Target sequence, a DUF1636 family protein from Roseibium: MPVYLHLCSTCDAGRSQEDLMLMQRTFAQARLPRPVTVLTQPCMNVCSEPVTLSLQGQGLATCIFSGVQVEKDIDDLVATVRCWVEAPAGWIDNALACGRLRFCLKARVPALPEAR

Starting sequence, a 94-residue minibinder: NEIKKELEEIKKIGFKSFEELAQGIINYFQMSDGPEQKKFMISLLKELGKEEPKFKKVAEILIKFFKKIKKKKYYYYSSNSPEVKEALKEVKKQ

Predicted starting complex, target first:
Amino acid sequence: MPVYLHLCSTCDAGRSQEDLMLMQRTFAQARLPRPVTVLTQPCMNVCSEPVTLSLQGQGLATCIFSGVQVEKDIDDLVATVRCWVEAPAGWIDNALACGRLRFCLKARVPALPEAR
Amino acid sequence: NEIKKELEEIKKIGFKSFEELAQGIINYFQMSDGPEQKKFMISLLKELGKEEPKFKKVAEILIKFFKKIKKKKYYYYSSNSPEVKEALKEVKKQ
């Protein structure tokens, strides 16, 4: 099942297409345990600290990061997504490997309970 | 060692104010909620205050904050939380 990275398209309009393409290429080659789809989203209301990025996946916590420098932080972003998909229910509880993104978390919502 | 690597990363970021530094550390804590991570965060803050005297007071404020709060699974301390507001207010005085 794929997971989704949503890049804010309005936070830094002059760079959003370049950032999208870089993320798409990088995650296509990253060999993560789950397929990663990178999309753009209009403003997520955290634009005071561009760039805003969210992680969403079935059975995983939803995370919103801001202040991400996509090109500069791309390796840390890959490491963060790996930690996220490998963590139980997508709840990262040791962010040391996330690099600079560990300082960028703006919101985190727990995964929905499993249907029973 | 891991603490020294973290201190170098914090210096590289170049936070613009003590309030930004404090908020960044609190954000990091929200992604570090295992029992070992609280101990690591306190040790990191102690070393930060030791190596960078200008941050010693901010580090002490944050250590007090982390010792006071009780972190439960899936609990998130936002900037609107009373505990975070109080810590950031104290930091802003520095």

The site centres on the target's stretch from Trp91 to Pro110, which runs from a loop through a helical segment into a strand. It mixes nonpolar side chains, such as Leu96, Phe103 and Leu105, with charged ones, such as Asp93, Arg102 and Lys106. Every structure and binding outcome here is computed from a model of the interface, not measured. Each variant mutates the binder and is compared with the baseline, the best design so far.

Problem: Binder Gln37, in helix 3, rests against target Asn94. What does shortening it with Gln37Asn do?

Solution: The prediction is essentially unchanged, so the baseline stays. Asn37 has no steady partner, and binder Met31 loses its backbone hydrogen bonds to target Asn94 and Ala95, suggesting that these contacts are dispensable.

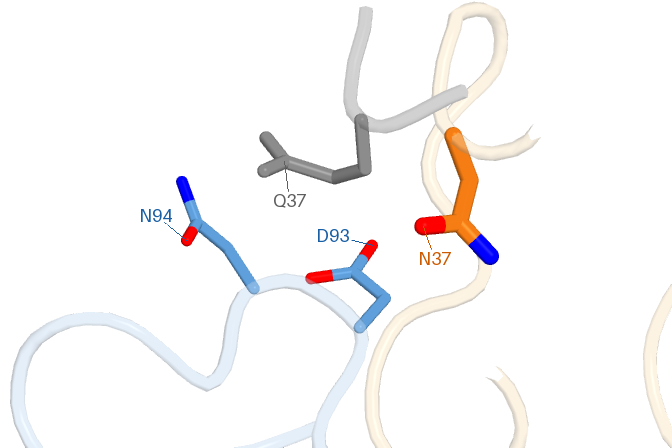
Gln37Asn near target Asp93 and Asn94, with the old side chain gray, the new one orange and target residues blue. Each close-up shows one of several predicted models, with close polar atoms joined by dashes; the text counts only contacts that most of the models share.

Problem: Binder Glu6, in helix 1, lies against target Leu96 and forms a salt bridge with Arg102. How does Glu6Phe fare?

Solution: The modelled interaction gets weaker, and no reliable pose emerges. A phenyl ring cannot replace the negative charge that pairs with the arginine, which may be the cost.

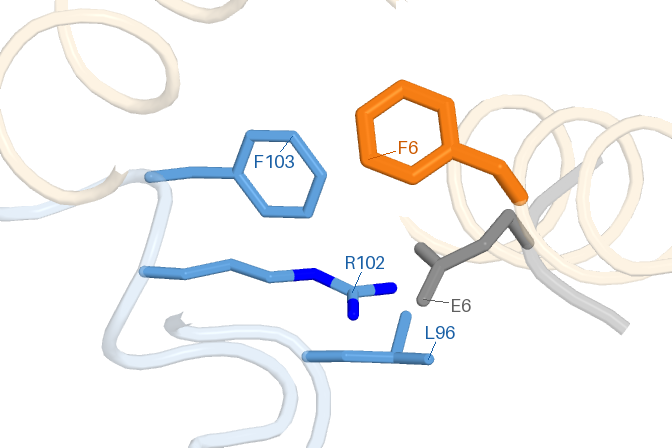
Glu6Phe with target Leu96, Arg102 and Phe103.

Problem: Binder Tyr28, in helix 2, touches target Ala95, Arg102 and Phe103, and shares a backbone hydrogen bond with Arg102. What follows from Tyr28Ser?

Solution: The variant comes out behind in the prediction, its placement uncertain. Serine keeps a hydroxyl but is probably too small to cover the surface beneath the ring.

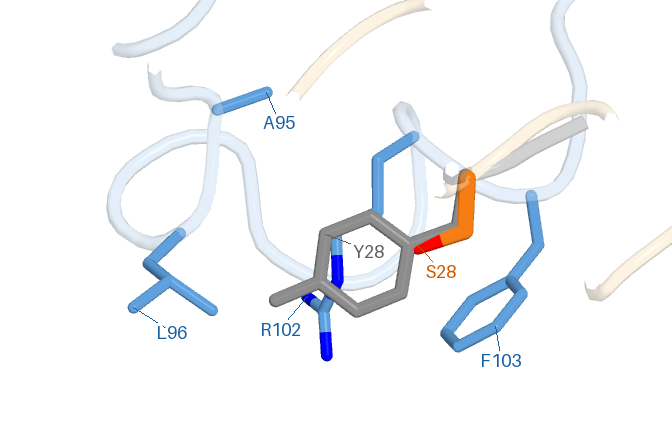
Tyr28Ser with target Ala95, Leu96, Arg102 and Phe103.

Problem: Binder Glu2, in helix 1, only grazes target Leu96. Does removing its charge with Glu2Gln matter?

Solution: The modelled interaction holds level, and the mutation is not kept. Gln2 settles against target Leu96 while binder Ile10 loses touch with target Phe103, perhaps an even trade.

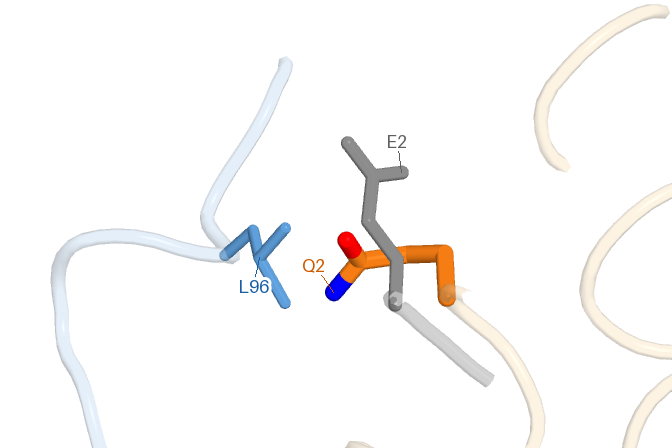
Glu2Gln beside target Leu96.

Problem: Glu6Arg reverses the charge of the binder residue that touches target Leu96 and pairs with Arg102. What happens?

Solution: Predicted binding weakens, and the model finds no dependable pose. Two arginines may repel, but the simplest inference covering phenylalanine too is that the salt bridge matters.

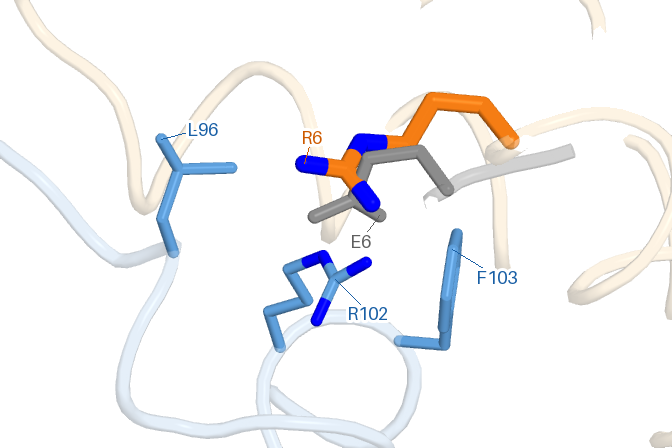
Glu6Arg with target Leu96, Arg102 and Phe103.

Problem: Binder Ile13, in helix 1, meets target Arg100 and Phe103, while the binder's loop residue Tyr74 meets target Trp91 and Pro110. What does enlarging both with Ile13Phe/Tyr74Trp do?

Solution: The pair falls behind in the prediction, with no trustworthy arrangement to inspect. Extra bulk may crowd either patch, but this variant cannot separate the mutations.

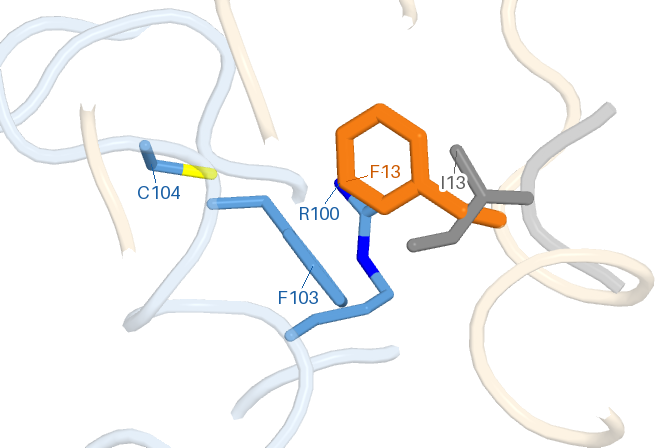
Ile13Phe with target Arg100, Phe103 and Cys104.

Problem: Binder Met31, in helix 2, nestles among target Phe65, Ile92, Ala95, Arg102 and Leu105, whereas binder Glu2 skims target Leu96. How does Glu2Val/Met31Thr compare?

Solution: The modelled interaction is weaker and the pose unresolved. Short, branched threonine plausibly cannot reach into methionine's pocket, although the valine may also contribute.

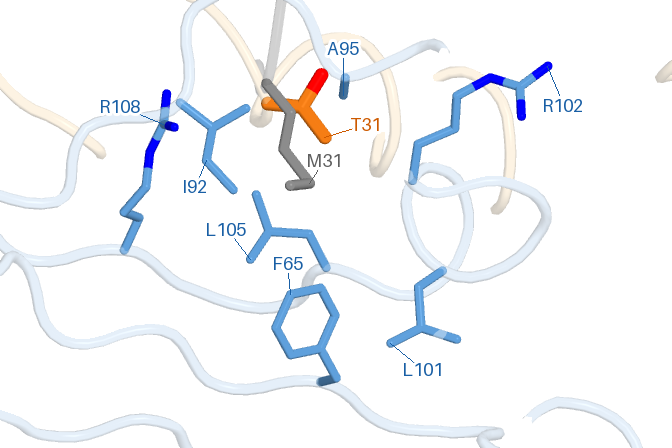
Met31Thr among target Phe65, Ile92, Ala95, Arg102 and Leu105.

Problem: Binder Ile25, in helix 2, scarcely reaches target Phe103. What comes of moving its branch point with Ile25Leu?

Solution: The prediction is about even, leaving the baseline in place. Leu25 is just as marginal a contact, which probably explains the tolerance, even though binder Glu6 and Ile10 lose some packing.

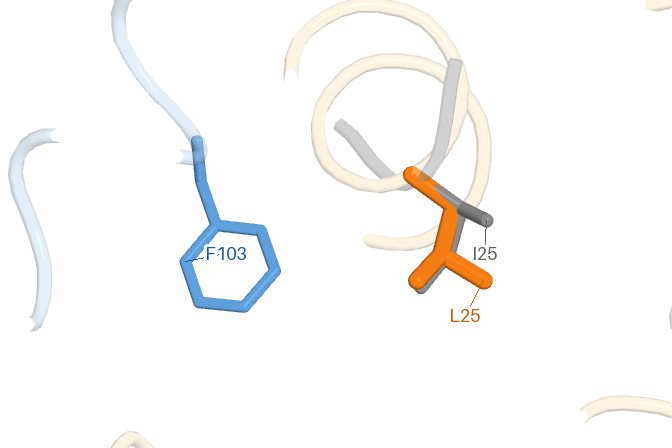
Ile25Leu near target Phe103.

Problem: Met31Arg puts a long, charged side chain where the binder's methionine contacts target Phe65, Ile92, Ala95, Arg102 and Leu105. What is the result?

Solution: It comes out behind in the prediction and cannot be placed with confidence. Burying a charge among nonpolar groups is costly. Together with the threonine variant, this suggests that the pocket needs both reach and hydrophobicity.

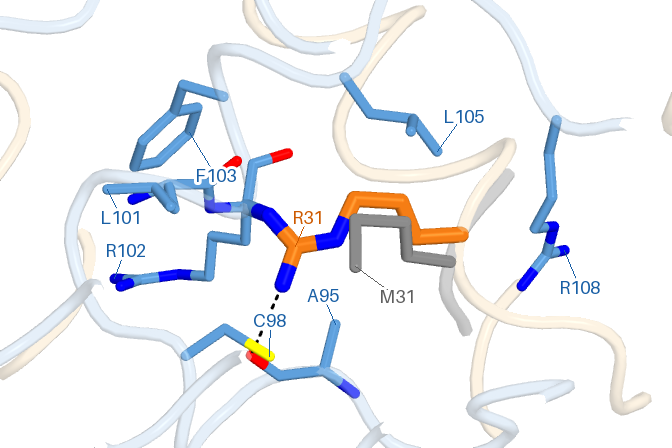
Met31Arg with target Ala95, Cys98, Arg102 and Leu105.

Problem: Binder Ile13 leans on target Arg100 and Phe103. How does its isomer do in Ile13Leu?

Solution: Predicted binding stays much the same, and isoleucine is retained. Leu13 keeps both partners, so a similarly sized aliphatic side chain appears to serve equally well.

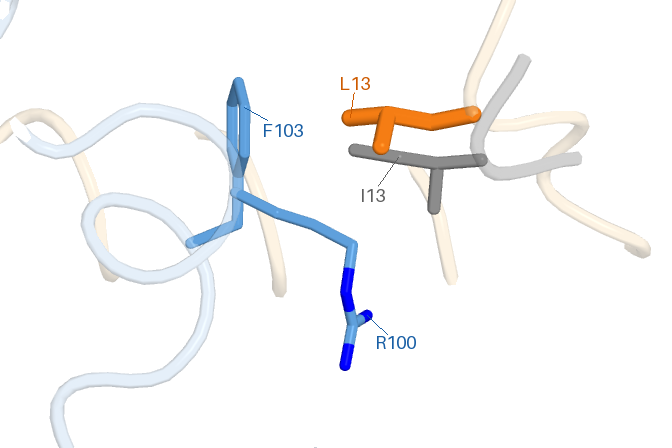
Ile13Leu with target Arg100 and Phe103.

Problem: Binder Glu2 sits at the fringe of target Leu96. What does the charge reversal Glu2Arg bring?

Solution: The variant roughly ties in the prediction and is set aside. Like glutamine, arginine packs against target Leu96 while binder Ile10 slips off target Phe103. Charge seems unimportant at this edge.

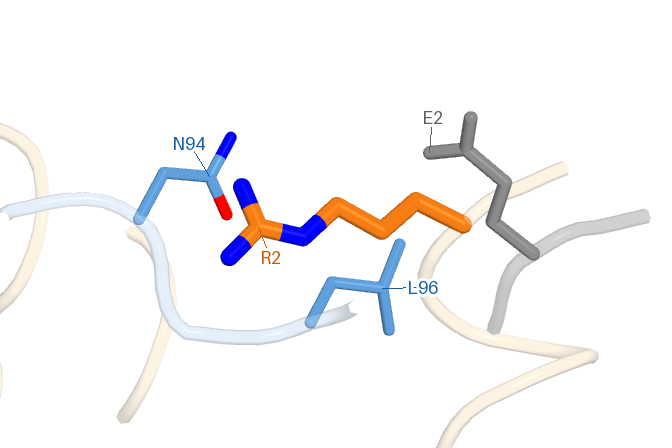
Glu2Arg near target Asn94 and Leu96.

Problem: Binder Ser32, in the loop after helix 2, brushes target Asp93, Asn94 and Ala95. What happens when Ser32Gly removes its side chain?

Solution: The modelled interaction gets stronger, and this becomes the baseline. Gly32 itself makes little contact, and its neighbours lose backbone hydrogen bonds to the target loop. Farther along the binder, however, Tyr77 gains packing against target Leu105 and a backbone hydrogen bond with Arg108, and binder Ser79 reaches target Lys106. Glycine's flexibility may let the binder settle against the target strand.

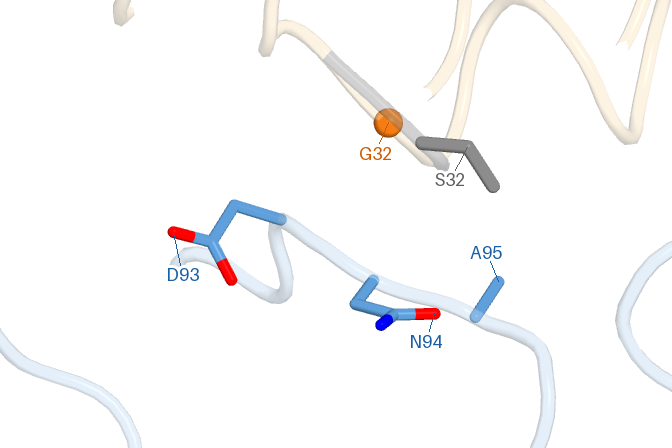
Ser32Gly beside target Asp93, Asn94 and Ala95.

Problem: Binder Gln30, in helix 2, hydrogen-bonds through its backbone to target Arg108. Binder Asp33 hydrogen-bonds to target Trp91 and lies near Asp93. What does Gln30Phe/Asp33Ser do?

Solution: It comes out far ahead in the prediction, and both mutations join the baseline. Phe30 keeps the backbone bond, while Ser33 packs against target Asp93 and bonds with it backbone to backbone. Binder Met31 now reaches target Cys98, and binder Lys73 and Tyr75 engage target Trp91. Relief of repulsion between the aspartates is a plausible reason, though neither mutation is tested alone.

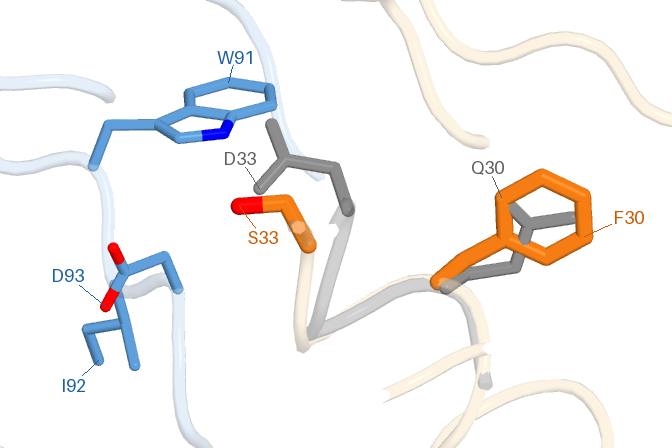
Gln30Phe/Asp33Ser with target Trp91, Ile92 and Asp93.

Problem: Binder Tyr74 lies against target Trp91 and Pro110. How does Tyr74Trp fare by itself on this baseline?

Solution: The modelled interaction gets much weaker. Trp74 keeps target Trp91 but not Pro110. Despite new hydrogen bonds to the target loop, binder Glu6 and Ile10 lose packing, and binder Asn27 loses its bond to target Leu105. The larger ring seems to shift the whole binder.

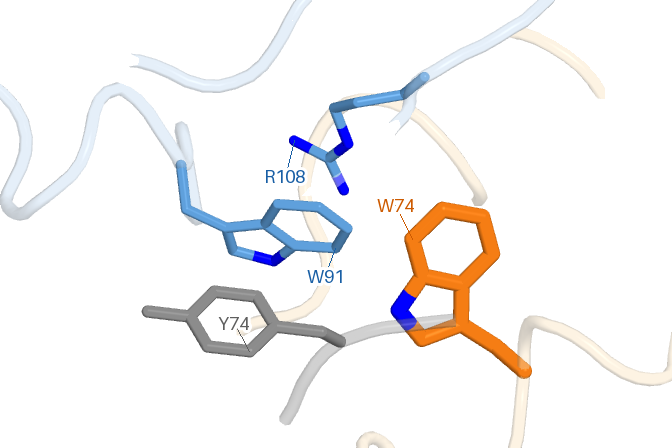
Tyr74Trp with target Trp91 and Arg108, the old binder laid onto the new pose.

Problem: Binder Tyr28 spans target Ala95, Arg102 and Phe103. What if Tyr28Ile makes it aliphatic?

Solution: Predicted binding drops sharply. Ile28 still touches target Arg102 and Phe103, but loses Ala95 and the backbone bond with Arg102. Since serine also falls short, the position probably needs a broad ring, beyond mere hydrophobicity.

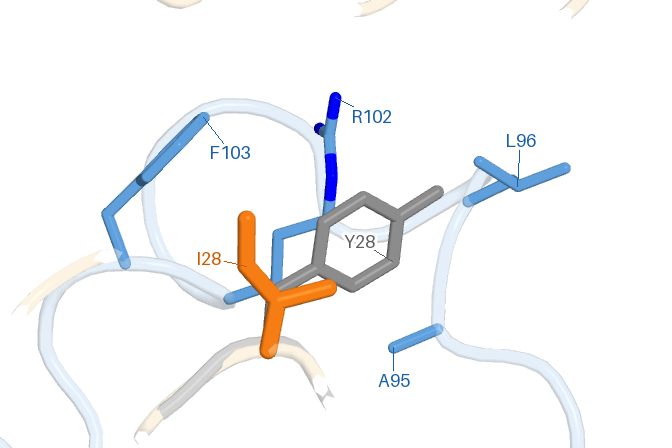
Tyr28Ile with target Ala95, Leu96, Arg102 and Phe103.

Problem: In a binder loop, Ser78 lightly touches target Lys106 and Ala107, while Ser79 packs against Lys106 and hydrogen-bonds to its backbone. What is the effect of Ser78Trp/Ser79Tyr?

Solution: The variant lands far behind in the prediction. Trp78 covers target Leu105, Lys106 and Ala107, and Tyr79 touches target Val46 and Lys106 and hydrogen-bonds to Ser48. Yet the bonds to the Lys106 backbone disappear. The added surface may not repay that loss, though the mutations' separate effects are unknown.

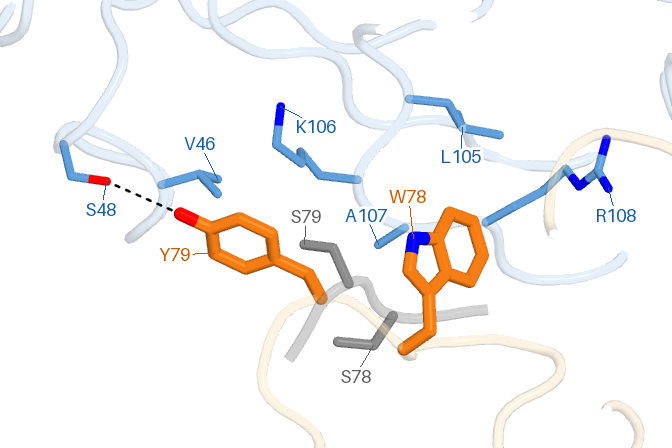
Ser78Trp/Ser79Tyr with target Val46, Ser48, Leu105, Lys106 and Ala107.

Problem: Binder Tyr77, in the same loop, rests on target Leu105 and Lys106 and pairs its backbone with Arg108. Where does Tyr77Arg lead?

Solution: The result is a much weaker modelled interaction. Arg77 only skims target Lys106 and Ala107, while binder Tyr76 takes over the contacts with target Leu105 and Arg108. The loop apparently slides along by a residue, perhaps because arginine suits this nonpolar, positively flanked patch poorly.

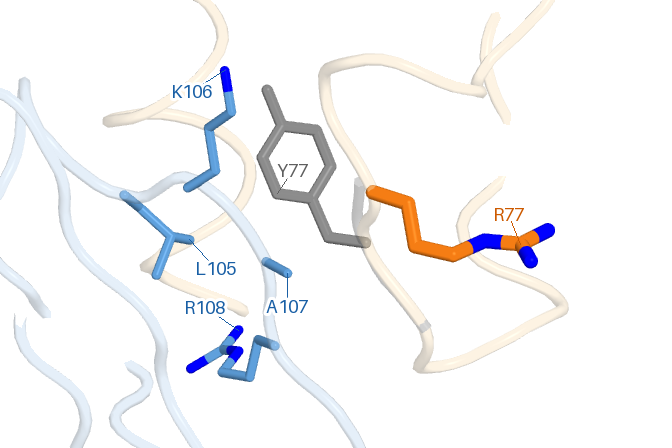
Tyr77Arg with target Leu105, Lys106, Ala107 and Arg108.

Problem: In the current baseline, binder Gln37 has no lasting contact with the target. What does Gln37Ser do?

Solution: The variant comes out ahead in the prediction and becomes the baseline. Ser37 has no steady partner either, so its own contacts do not explain the gain. Binder Gly32 and Gly34 form backbone hydrogen bonds with target Ala95 and Asp93 respectively, while binder Ser33 loses its own. Serine may give this loop room to rearrange, although the milder shortening to asparagine made no difference in the starting design.

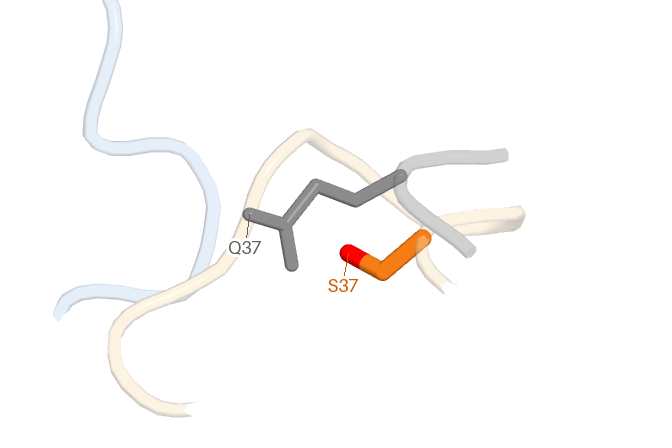
Gln37Ser, with no target residue close enough to be drawn.

Problem: Binder Phe30 bonds through its backbone to target Arg108, and binder Ser33 now just grazes target Asp93 and Asn94. How does Phe30Leu/Ser33Met turn out?

Solution: The modelled interaction becomes far weaker. Leu30 has no stable contact, while Met33 reaches target Ile92, Ala95 and Leu105, and binder Met31 loses target Ile92. The methionines may compete for one pocket, but removing the phenylalanine could matter too.

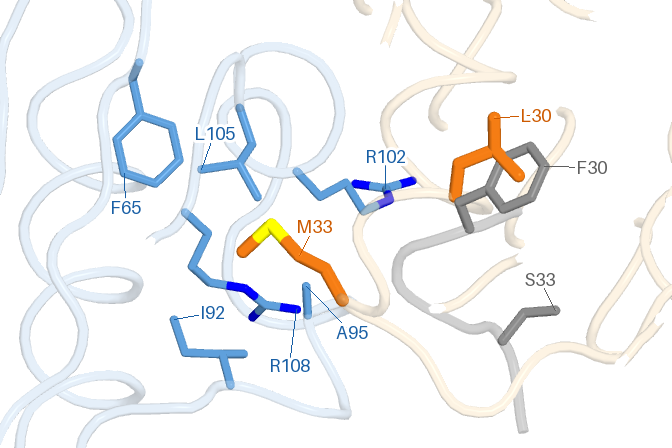
Phe30Leu/Ser33Met with target Ile92, Ala95, Leu105 and Arg108, the old binder laid onto the new pose.

The best design carries Gln30Phe/Ser32Gly/Asp33Ser/Gln37Ser. It comes out far ahead of the start in the prediction, with a confidently modelled interface.

Final sequence: NEIKKELEEIKKIGFKSFEELAQGIINYFFMGSGPESKKFMISLLKELGKEEPKFKKVAEILIKFFKKIKKKKYYYYSSNSPEVKEALKEVKKQ

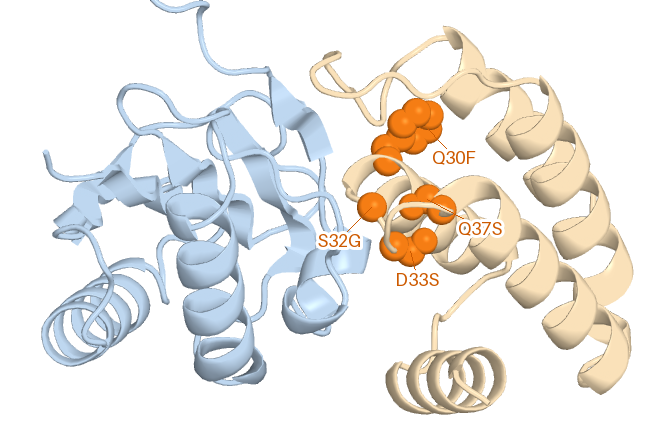
The final complex, target pale blue and binder pale orange, with side chains that differ from the start as orange spheres.

Against this target, the predictions favor a long, nonpolar side chain at binder position 31, where methionine fills the pocket around target Phe65, Ile92 and Leu105. They also favor tyrosine at position 28 over target Arg102 and Phe103, and an acid at position 6 to pair with Arg102. Binder Ile10, Ile13 and Phe15 supply nonpolar cover for target Phe103, while binder Asn27 hydrogen-bonds to the nearby target backbone.

In the binder's later loop, the preferred residues are Tyr74 against target Trp91, Tyr77 against target Leu105, and small serines at 78 and 79, the latter bonding to target Lys106. The predicted gains come with small, uncharged residues at binder positions 32, 33 and 37, alongside phenylalanine at 30, which together appear to let the backbones approach and bond.

Binder positions 2, 13 and 25 tolerate some substitution without predicted benefit. The models argue against a polar residue at 31, losing the ring at 28 or the acid at 6, tryptophan at 74 and arginine at 77. On the evidence of paired mutations, they also disfavor large aromatics at 78 and 79, and possibly an acid or a long side chain at 33.